# Editing a nanobody against Csm2

The target was the bacterial CRISPR system Cms protein Csm2.

Target sequence: MTVFNLWKDREKGLIDPLLFSETAEKFAREIGGEGKKGRNLNKGTQLRRFFDEIVRLQSQAKNDAEKWSNLLPYIHMLVSKAAYAEGRKLVSSSFVDLIKSGINQIETPRDLNVFTNFFESFMGFYKLYGPN

Starting nanobody, numbered sequentially along the chain: DVQLQASGGGSVQAGGSLRLSCVASQNILIFHLMGWYRQVPGSQRERVALIGPRMTDYAGSVEGRFTISRDNAKNSIYLQMNNLKPEDSAVYYCRAVSKKEYWGQGTQVTVSS

The predicted pose of the binder on its target:
Amino acid sequence: MTVFNLWKDREKGLIDPLLFSETAEKFAREIGGEGKKGRNLNKGTQLRRFFDEIVRLQSQAKNDAEKWSNLLPYIHMLVSKAAYAEGRKLVSSSFVDLIKSGINQIETPRDLNVFTNFFESFMGFYKLYGPN
Amino acid sequence: DVQLQASGGGSVQAGGSLRLSCVASQNILIFHLMGWYRQVPGSQRERVALIGPRMTDYAGSVEGRFTISRDNAKNSIYLQMNNLKPEDSAVYYCRAVSKKEYWGQGTQVTVSS
């Protein structure tokens, strides 16, 4: 189930106008609120592991655009890693849904760039709303 | 506590330019996300621009005309506003986000036709 959209109009290249602001802040409030209620749930350090990995993949895609098809499976591996972390009760299903929804929209390096910028904005708001 | 001081507003004719400044009372390296918002009386504050370590973001109505920037040495962010339109008239507020959020007091921008 898609819980947010990267694009308002993907064919025209129009990014969802609320993506980096209201949408990112909304998810930070929701997932951060769950983390404050749970034991060892949705810690900022845990979520940053996912952010750091997506940034690493973005950097690799920028450095060698011809290797995109080789990078795509590793981008999708983040969904499996999120599910594994959920099974260990380190992240909530809401965070897994965010990761899954974002990753499933990534077909091109441009999609990855948009998702990475969303994730950066999310992590910025997560400093405010997340558990310590 | 951190205080944000916004300045640089004023009156200009349509097509003109202004540069807004937001100076923090302490080191801004602690803020992962900073930005500019604006408000017209009777409306909610709206996002104008955001800046993080690796990203900038603009409202569609200002993209291509406004540029947000950050100078860590001066503990400041800026908003360069070019090709101003009457609909850009508002009070502009800077925001800084960490474990707390901070807002500047605002600076008035008035664009006449």
């Amino acid at each position: 189930m898609t819980v947010f959209n990267l694009w308002k109009d993907r064919e025209k290249g129009l990014i969802d106008p609320l993506l980096f602001s209201e949408t990112a802040e909304k998810f930070a409030r929701e997932i951060g609120g769950e983390g404050k209620k749970g034991r060892n749930l949705n810690k900022g350090t845990q979520l940053r592991r996912f952010f750091d990995e997506i940034v690493r993949l973005q950097s690799q895609a920028k450095n060698d655009a011809e290797k995109w098809s080789n990078l795509l499976p590793y981008i999708h591996m983040l969904v499996s890693k999120a599910a594994y972390a959920e099974g260990r009760k380190l992240v909530s299903s809401s965070f897994v849904d965010l990761i899954k929804s974002g990753i499933n929209q990534i077909e091109t390096p441009r999609d990855l760039n948009v998702f990475t910028n969303f994730f950066e904005s999310f992590m910025g708001f997560y400093k405010l709303y997340g558990p310590n | 506590d951190v205080q944000l001081q916004a300045s640089g507003g004023g009156s200009v004719q349509a097509g003109g330019s202004l540069r807004l400044s937001c100076v923090a009372s302490q080191n801004i390296l602690i803020f992962h996300l900073m930005g500019w918002y604006r408000q017209v009386p009777g409306s909610q504050r709206e996002r104008v621009a955001l800046i993080g370590p690796r990203m900038t973001d603009y409202a569609g109505s200002v993209e291509g005309r406004f540029t947000i920037s950050r100078d860590n040495a001066k503990n400041s962010i800026y908003l360069q506003m070019n090709n101003l339109k009457p609909e850009d008239s508002a009070v502009y507020y800077c925001r800084a986000v960490s474990k707390k959020e901070y807002w500047g007091q605002g600076t008035q921008v008035t664009v006449s036709s």

All structures here were computed rather than measured, and every verdict on binding is a prediction drawn from a modelled interface.

## 1. Position 33 to phenylalanine

The first design made the edit L33F in the nanobody's CDR1, where Leu33 rested against the target's helical residues Gly124 and Phe125. The modelled interaction got weaker, and the starting design remained the current lead.

The variant could not be placed on the target with confidence, so its contacts are unknown. A glycine leaves a shallow hollow on a helix surface, and a rigid aromatic ring may have been too large for this one.

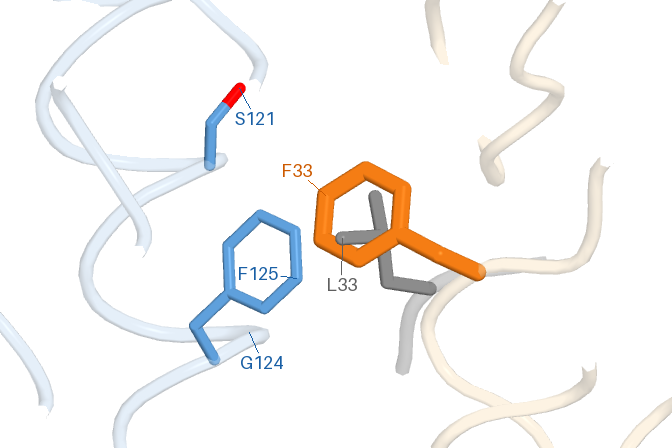
The L33F edit beside target Ser121, Gly124 and Phe125, with the old side chain in gray, the new one in orange and the target's residues in blue. In every panel, a dashed line is a polar contact in that particular model; only those that persist from model to model count as bonds in the text.

## 2. Position 33 to isoleucine

L33I replaced the same leucine, lying against target Gly124 and Phe125, with an isomer that branches closer to the backbone. Predicted affinity increased, and this design became the current lead.

Ile33 kept the same partners. Elsewhere, binder Arg54 gained a hydrogen bond to target Gln58, while binder Arg47 lost its bond to the backbone of target Pro17. Binder Met55 lost both its contact with target Asn117 and its backbone hydrogen bond to target Glu120. This mixed exchange does not explain the gain, though isoleucine's shape may have fitted the hollow better.

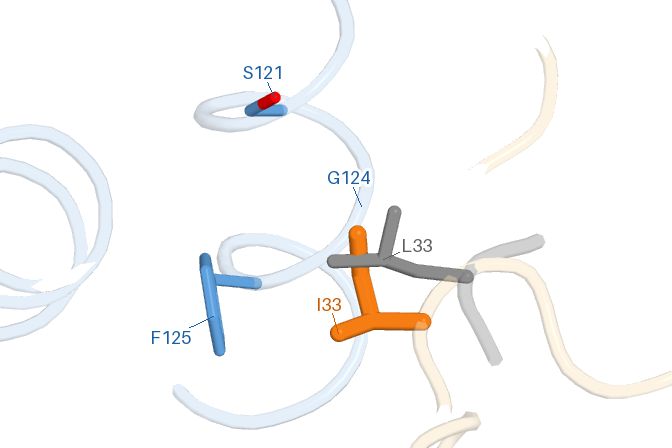
The L33I edit with target Ser121, Gly124 and Phe125.

## 3. Positions 53 and 99

This design combined P53F in CDR2 with K99N in CDR3. Binder Pro53 lay against target Glu120, and Lys99 only grazed target Lys127 and Leu128. Together the edits were expected to reduce affinity, and neither was kept.

Phe53 made a backbone hydrogen bond to Glu120 in place of the proline's packing, and Asn99 stayed as marginal as the lysine. Losing proline's rigidity could have loosened CDR2, but the cost cannot be assigned to either edit.

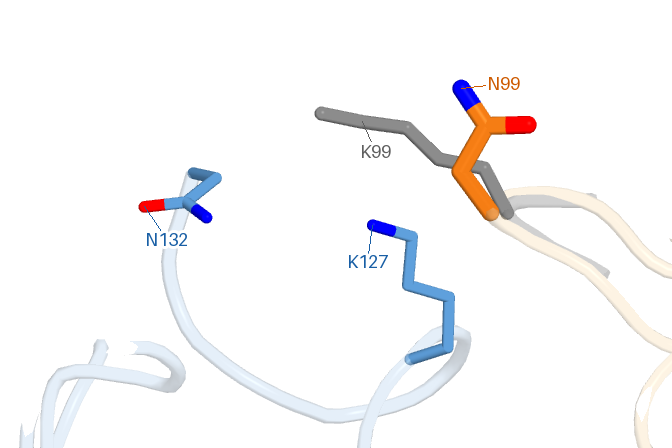
The K99N edit with target Lys127 and Asn132.

## 4. Position 58 to valine

Y58V shortened a CDR2 tyrosine that just brushed Pro17 in a target loop. Predicted affinity was essentially unchanged, so the current lead kept its tyrosine.

Val58 had no lasting contact with the target, and binder His32 lost a contact with target Lys127. The aromatic ring apparently contributed little from the edge of the interface.

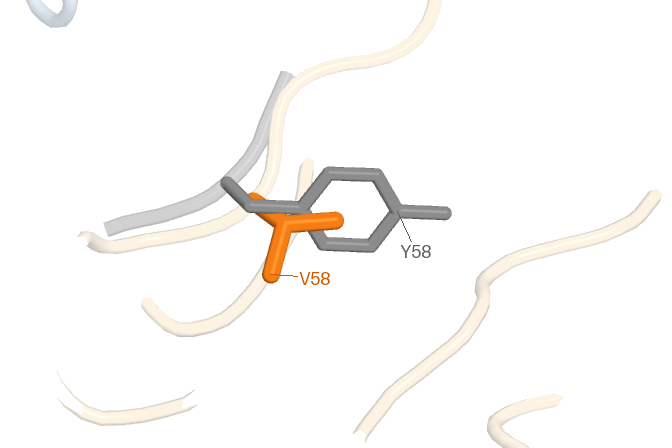
The Y58V edit, with no target residue near enough to be drawn.

## 5. Position 52 to leucine

G52L added a side chain in CDR2, where Gly52 made no consistent contact with the target. The modelled interaction got much stronger, and the edit was carried into a new current lead.

Leu52 settled against the target's helical Glu120 and Ser121. Binder Met55 regained target Asn117 and binder Asp57 gained contact with target Phe20, although Pro53 came away from Glu120. Leucine probably filled a gap that glycine had left empty. Even polar residues such as glutamate and serine have carbon atoms that a nonpolar side chain can cover.

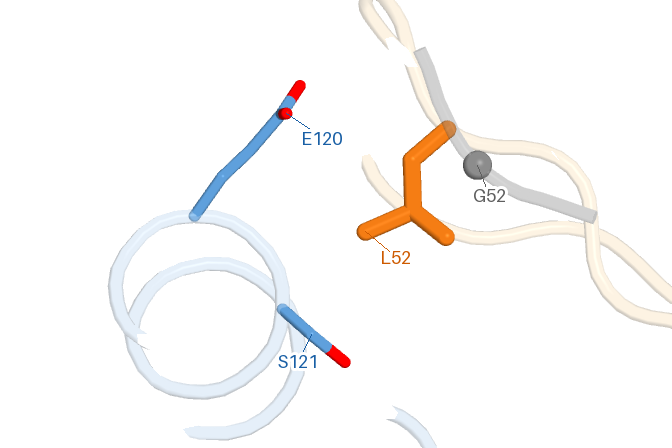
The G52L edit with target Glu120 and Ser121.

## 6. Position 99 to methionine

K99M removed the charge from the CDR3 lysine that skimmed target Lys127 and Leu128, while keeping a long, flexible side chain. Predicted affinity decreased, and the edit was dropped.

Met99 made only glancing contact with those residues and with target Asn132. The contacts do not explain the loss, but a nonpolar group may have been poorly suited to a position that seemed largely exposed to solvent.

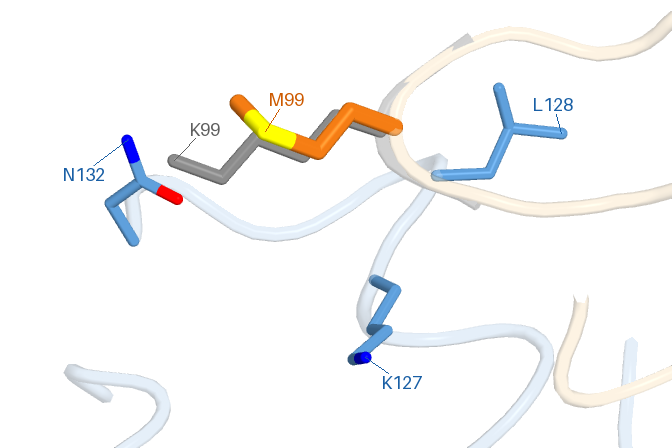
The K99M edit with target Lys127, Leu128 and Asn132.

## 7. Position 95 to serine

In CDR3, Arg95 formed a salt bridge with the target's helical Glu25, and R95S exchanged it for a small neutral residue. This edit was expected to reduce affinity sharply, so Arg95 stayed.

No reliable binding arrangement emerged for the variant. Serine has neither the reach nor the charge to pair with Glu25 as arginine did, which suggests that the salt bridge helped anchor the nanobody.

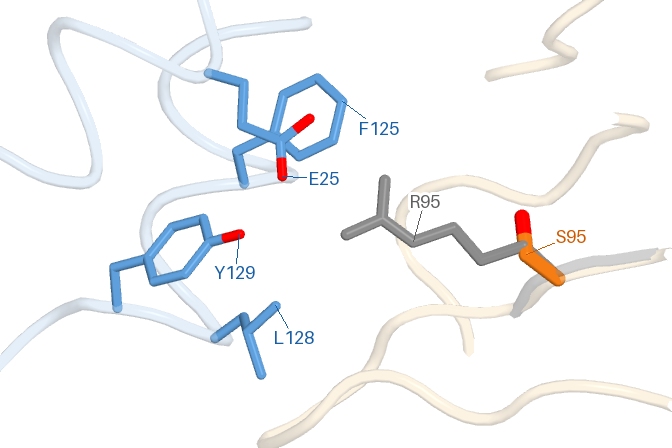
The R95S edit, laid onto the earlier design's pose, with target Glu25, Phe125, Leu128 and Tyr129.

## 8. Position 33 to proline

I33P put a proline where the binder's isoleucine met target Gly124 and Phe125. The modelled interaction held about steady, and the current lead retained Ile33.

Pro33 touched the same residues, and the backbone of binder Ile30 gained a hydrogen bond to target Lys127. Proline, like isoleucine, carries nonpolar bulk close to the backbone. That shared feature may be why both fared better here than leucine or phenylalanine.

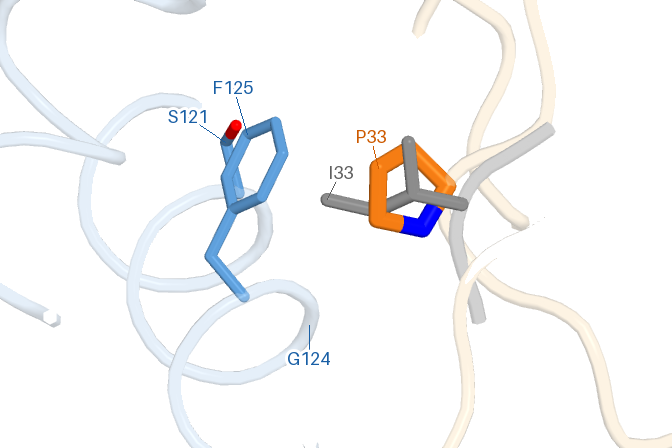
The I33P edit with target Ser121, Gly124 and Phe125.

## 9. Position 101 to phenylalanine

E101F replaced the CDR3 glutamate that leaned against target Leu128 with an aromatic residue. Predicted affinity decreased steeply, and the edit was not kept.

Phe101 still touched Leu128, so the contacts leave the drop unexplained. Pairing two hydrophobic side chains is often favorable, but the glutamate may have had another role, perhaps in shaping CDR3 or balancing nearby positive charges.

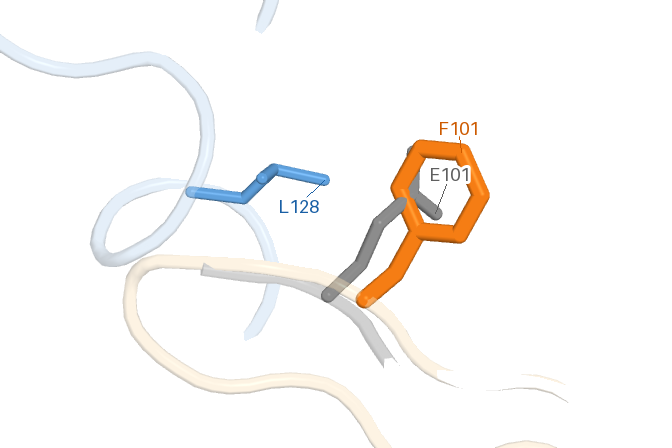
The E101F edit with target Leu128.

## 10. Position 55 to phenylalanine

M55F changed the CDR2 methionine that lay against target Phe20 and Asn117. The modelled interaction got stronger, making this design the current lead.

Phe55 kept those partners and also reached target Glu120, while binder Ile33 picked up contact with target Ser121. A flat, wholly nonpolar ring probably covered this patch more fully than a flexible methionine, with Phe20 as an aromatic neighbor.

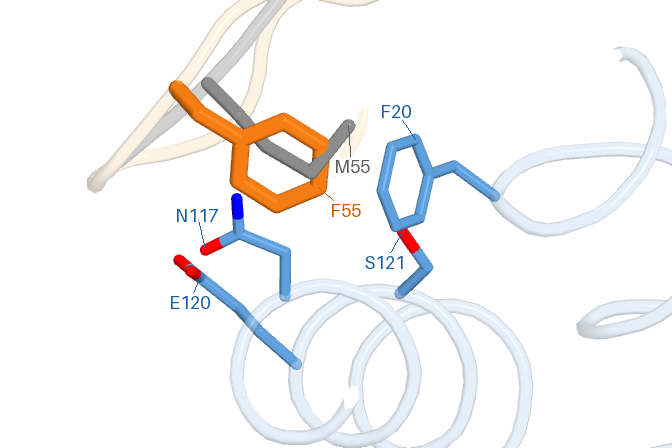
The M55F edit with target Phe20, Asn117, Glu120 and Ser121.

## 11. Position 98 to phenylalanine

S98F enlarged a CDR3 serine whose backbone was hydrogen-bonded to the backbone of target Leu128. A large decrease in predicted affinity followed, and Ser98 was retained.

Phe98 lay against target Lys127, and the backbone bond was gone. Binder Lys99 also lost a contact with Lys127, and binder Glu101 lost its contact with Leu128. The bulky ring likely displaced the loop, showing how a side chain can matter even when the original bond involves only backbone atoms.

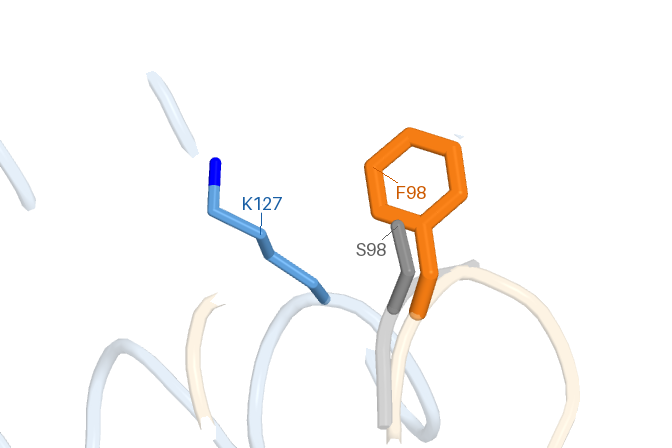
The S98F edit with target Lys127.

## 12. Positions 32 and 54

This design paired H32E in CDR1 with R54S in CDR2. Binder His32 touched target Lys127. Binder Arg54 lay against target Val55 and Glu120, holding the latter through a salt bridge and a backbone hydrogen bond. The pair was expected to enhance affinity, and both edits entered the current lead.

Glu32 contacted target Gly124 as well as Lys127. Ser54 gave up the salt bridge and the packing, but kept the backbone bond to Glu120 and added a side-chain hydrogen bond to it. An acid near Lys127 could have been favorable, as could a short hydrogen-bond donor in place of a mobile arginine. Neither edit was tested alone, so the credit belongs to the pair.

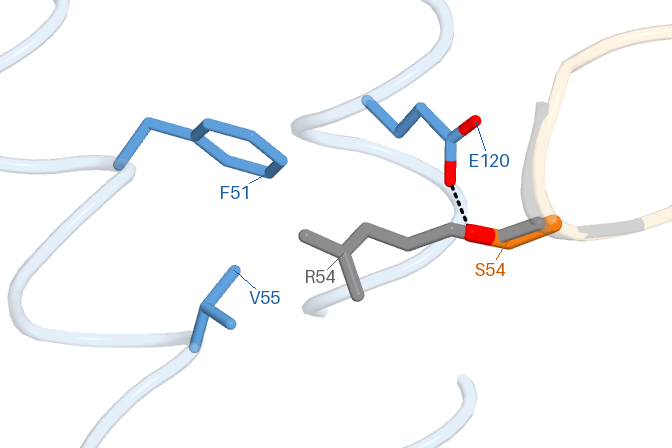
The R54S edit with target Phe51, Val55 and Glu120.

## 13. Position 55 to tyrosine

F55Y added a hydroxyl to the binder's ring that sat against target Phe20, Asn117 and Glu120. The modelled interaction got far weaker, and Phe55 stayed in place.

Tyr55 kept Phe20 and Asn117 and formed a hydrogen bond to the backbone of Asn117, but lost Glu120. Binder Glu32 also gained a salt bridge with target Lys127. The new polar contacts did not compensate, possibly because the hydroxyl was costly to bury or shifted the ring out of its best position.

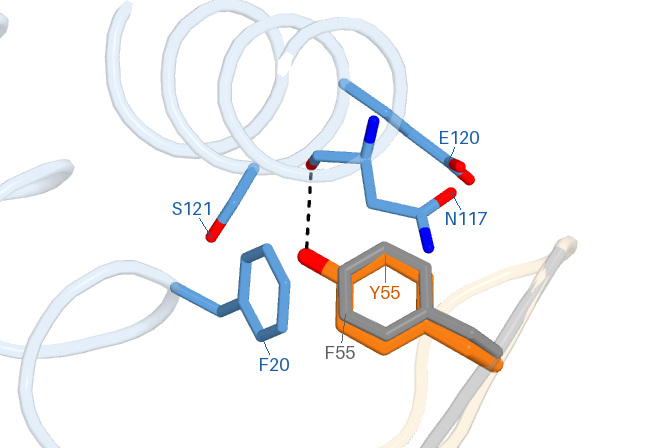
The F55Y edit with target Phe20, Asn117, Glu120 and Ser121.

## 14. Position 50 to valine

L50V trimmed a carbon from the CDR2 leucine that met Ser21 in a target loop. Predicted affinity decreased greatly, leaving the current lead unchanged.

Val50 no longer made steady contact with the target. It was probably too short to reach Ser21, leaving a gap beside the surface covered by binder Leu52.

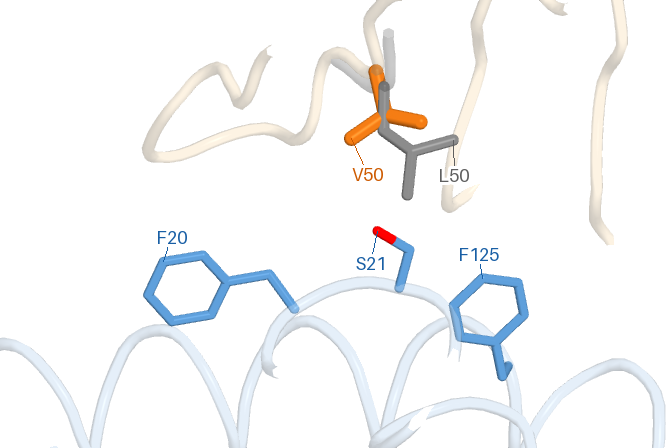
The L50V edit with target Phe20, Ser21 and Phe125.

## 15. Positions 99 and 101

K99E and E101F were made together in CDR3, where Lys99 now rested against target Lys127 and Glu101 against target Leu128. The combination was expected to reduce affinity substantially, and it was discarded.

The modelled placement was too uncertain to give contacts. E101F alone had already caused a large predicted loss on an earlier lead, so it may account for this one. An acid at position 99 might have complemented Lys127, but it did not rescue the design, and its own effect remains unknown.

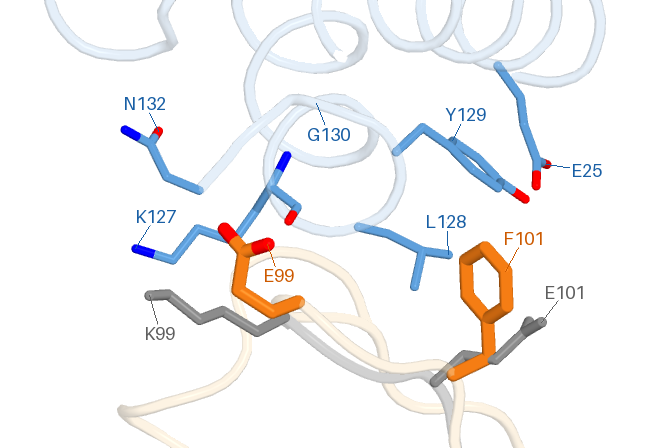
The K99E and E101F edits, laid onto the earlier design's pose, with target Glu25, Lys127, Leu128, Tyr129, Gly130 and Asn132.

## 16. Position 54 to threonine

S54T added a methyl group to the binder's serine, which was hydrogen-bonded to target Glu120 through both backbone and side chain. Predicted affinity hardly moved, and the current lead kept Ser54.

Thr54 preserved that bonding and added packing against Glu120. The hydroxyl common to both residues probably did the useful work, with little to gain from the extra carbon.

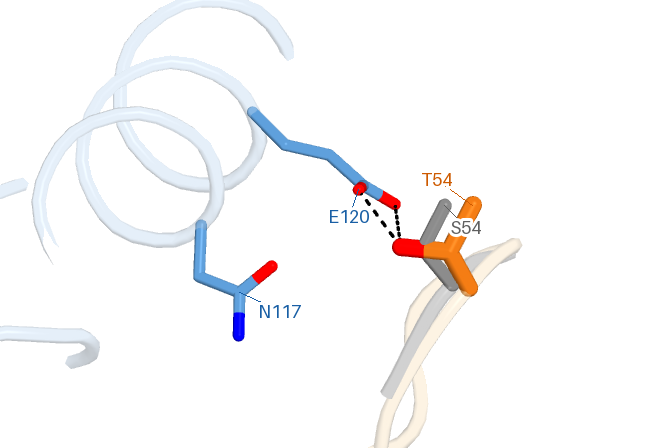
The S54T edit with target Asn117 and Glu120.

## 17. Positions 32 and 33

E32H and I33L returned CDR1 to its starting sequence. Binder Glu32 had been touching target Gly124 and Lys127, and Ile33 touched target Ser121, Gly124 and Phe125. The modelled interaction got weaker, and the reversions were not adopted.

His32 lost steady contact with the target, and Leu33 kept only Phe125. In CDR3, Val97 came away from target Phe125 and Lys99 from target Lys127, suggesting that CDR1 helped seat its neighboring loop. The result agreed with the earlier preference for isoleucine over leucine, but it did not isolate the effect of position 32.

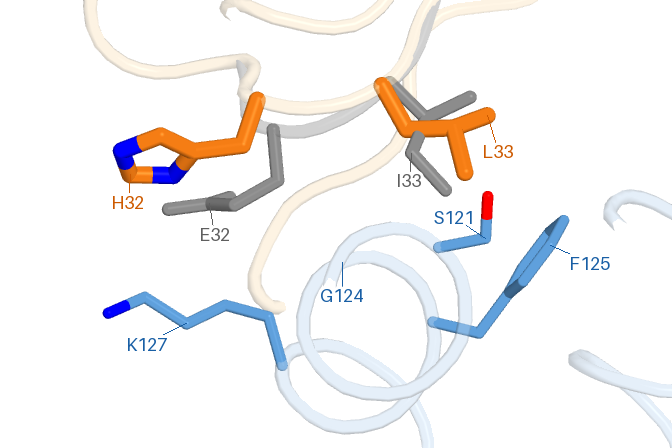
The E32H and I33L edits with target Ser121, Gly124, Phe125 and Lys127.

## What the predictions favor against Csm2

The best design overall was design 12, carrying H32E, L33I, G52L, R54S and M55F. Its interface was modelled with confidence, and its predicted affinity was far higher than that of the starting nanobody.

Final sequence: DVQLQASGGGSVQAGGSLRLSCVASQNILIFEIMGWYRQVPGSQRERVALILPSFTDYAGSVEGRFTISRDNAKNSIYLQMNNLKPEDSAVYYCRAVSKKEYWGQGTQVTVSS

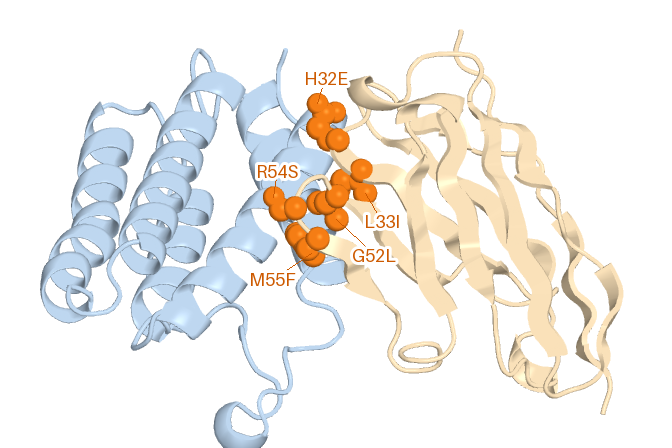
The whole final complex, with the target in pale blue, the binder in pale orange and the side chains that differ from the start as orange spheres.

The predictions favored close nonpolar coverage of the target's helical face from Asn117 to Leu128, together with nearby Phe20 and Ser21. On the binder, that meant leucine at 52 against Glu120 and Ser121, a leucine's reach at 50, and phenylalanine at 55 beside Phe20. Position 33 suited a compact residue, isoleucine or proline, over Gly124 and Phe125.

Polar contacts complemented this packing. The models favored binder Arg95 paired with target Glu25, and the small Ser98 with its backbone bonded to target Leu128. Serine and threonine served about equally at 54 opposite target Glu120. Glu32 near target Lys127 was supported only in combination with other edits, while Lys99 and Glu101 fared better than the replacements tried. Framework Arg47, which bonded to target Pro17, Ser21 and Glu22, was never varied, nor were the contacting residues Asp57 and Val97.

The predictions argued against phenylalanine at binder positions 33, 98 and 101, tyrosine at 55, methionine at 99, and shortening Leu50 or Arg95. They favored filling empty space with a well-fitted side chain over simply adding bulk or hydrogen bonds.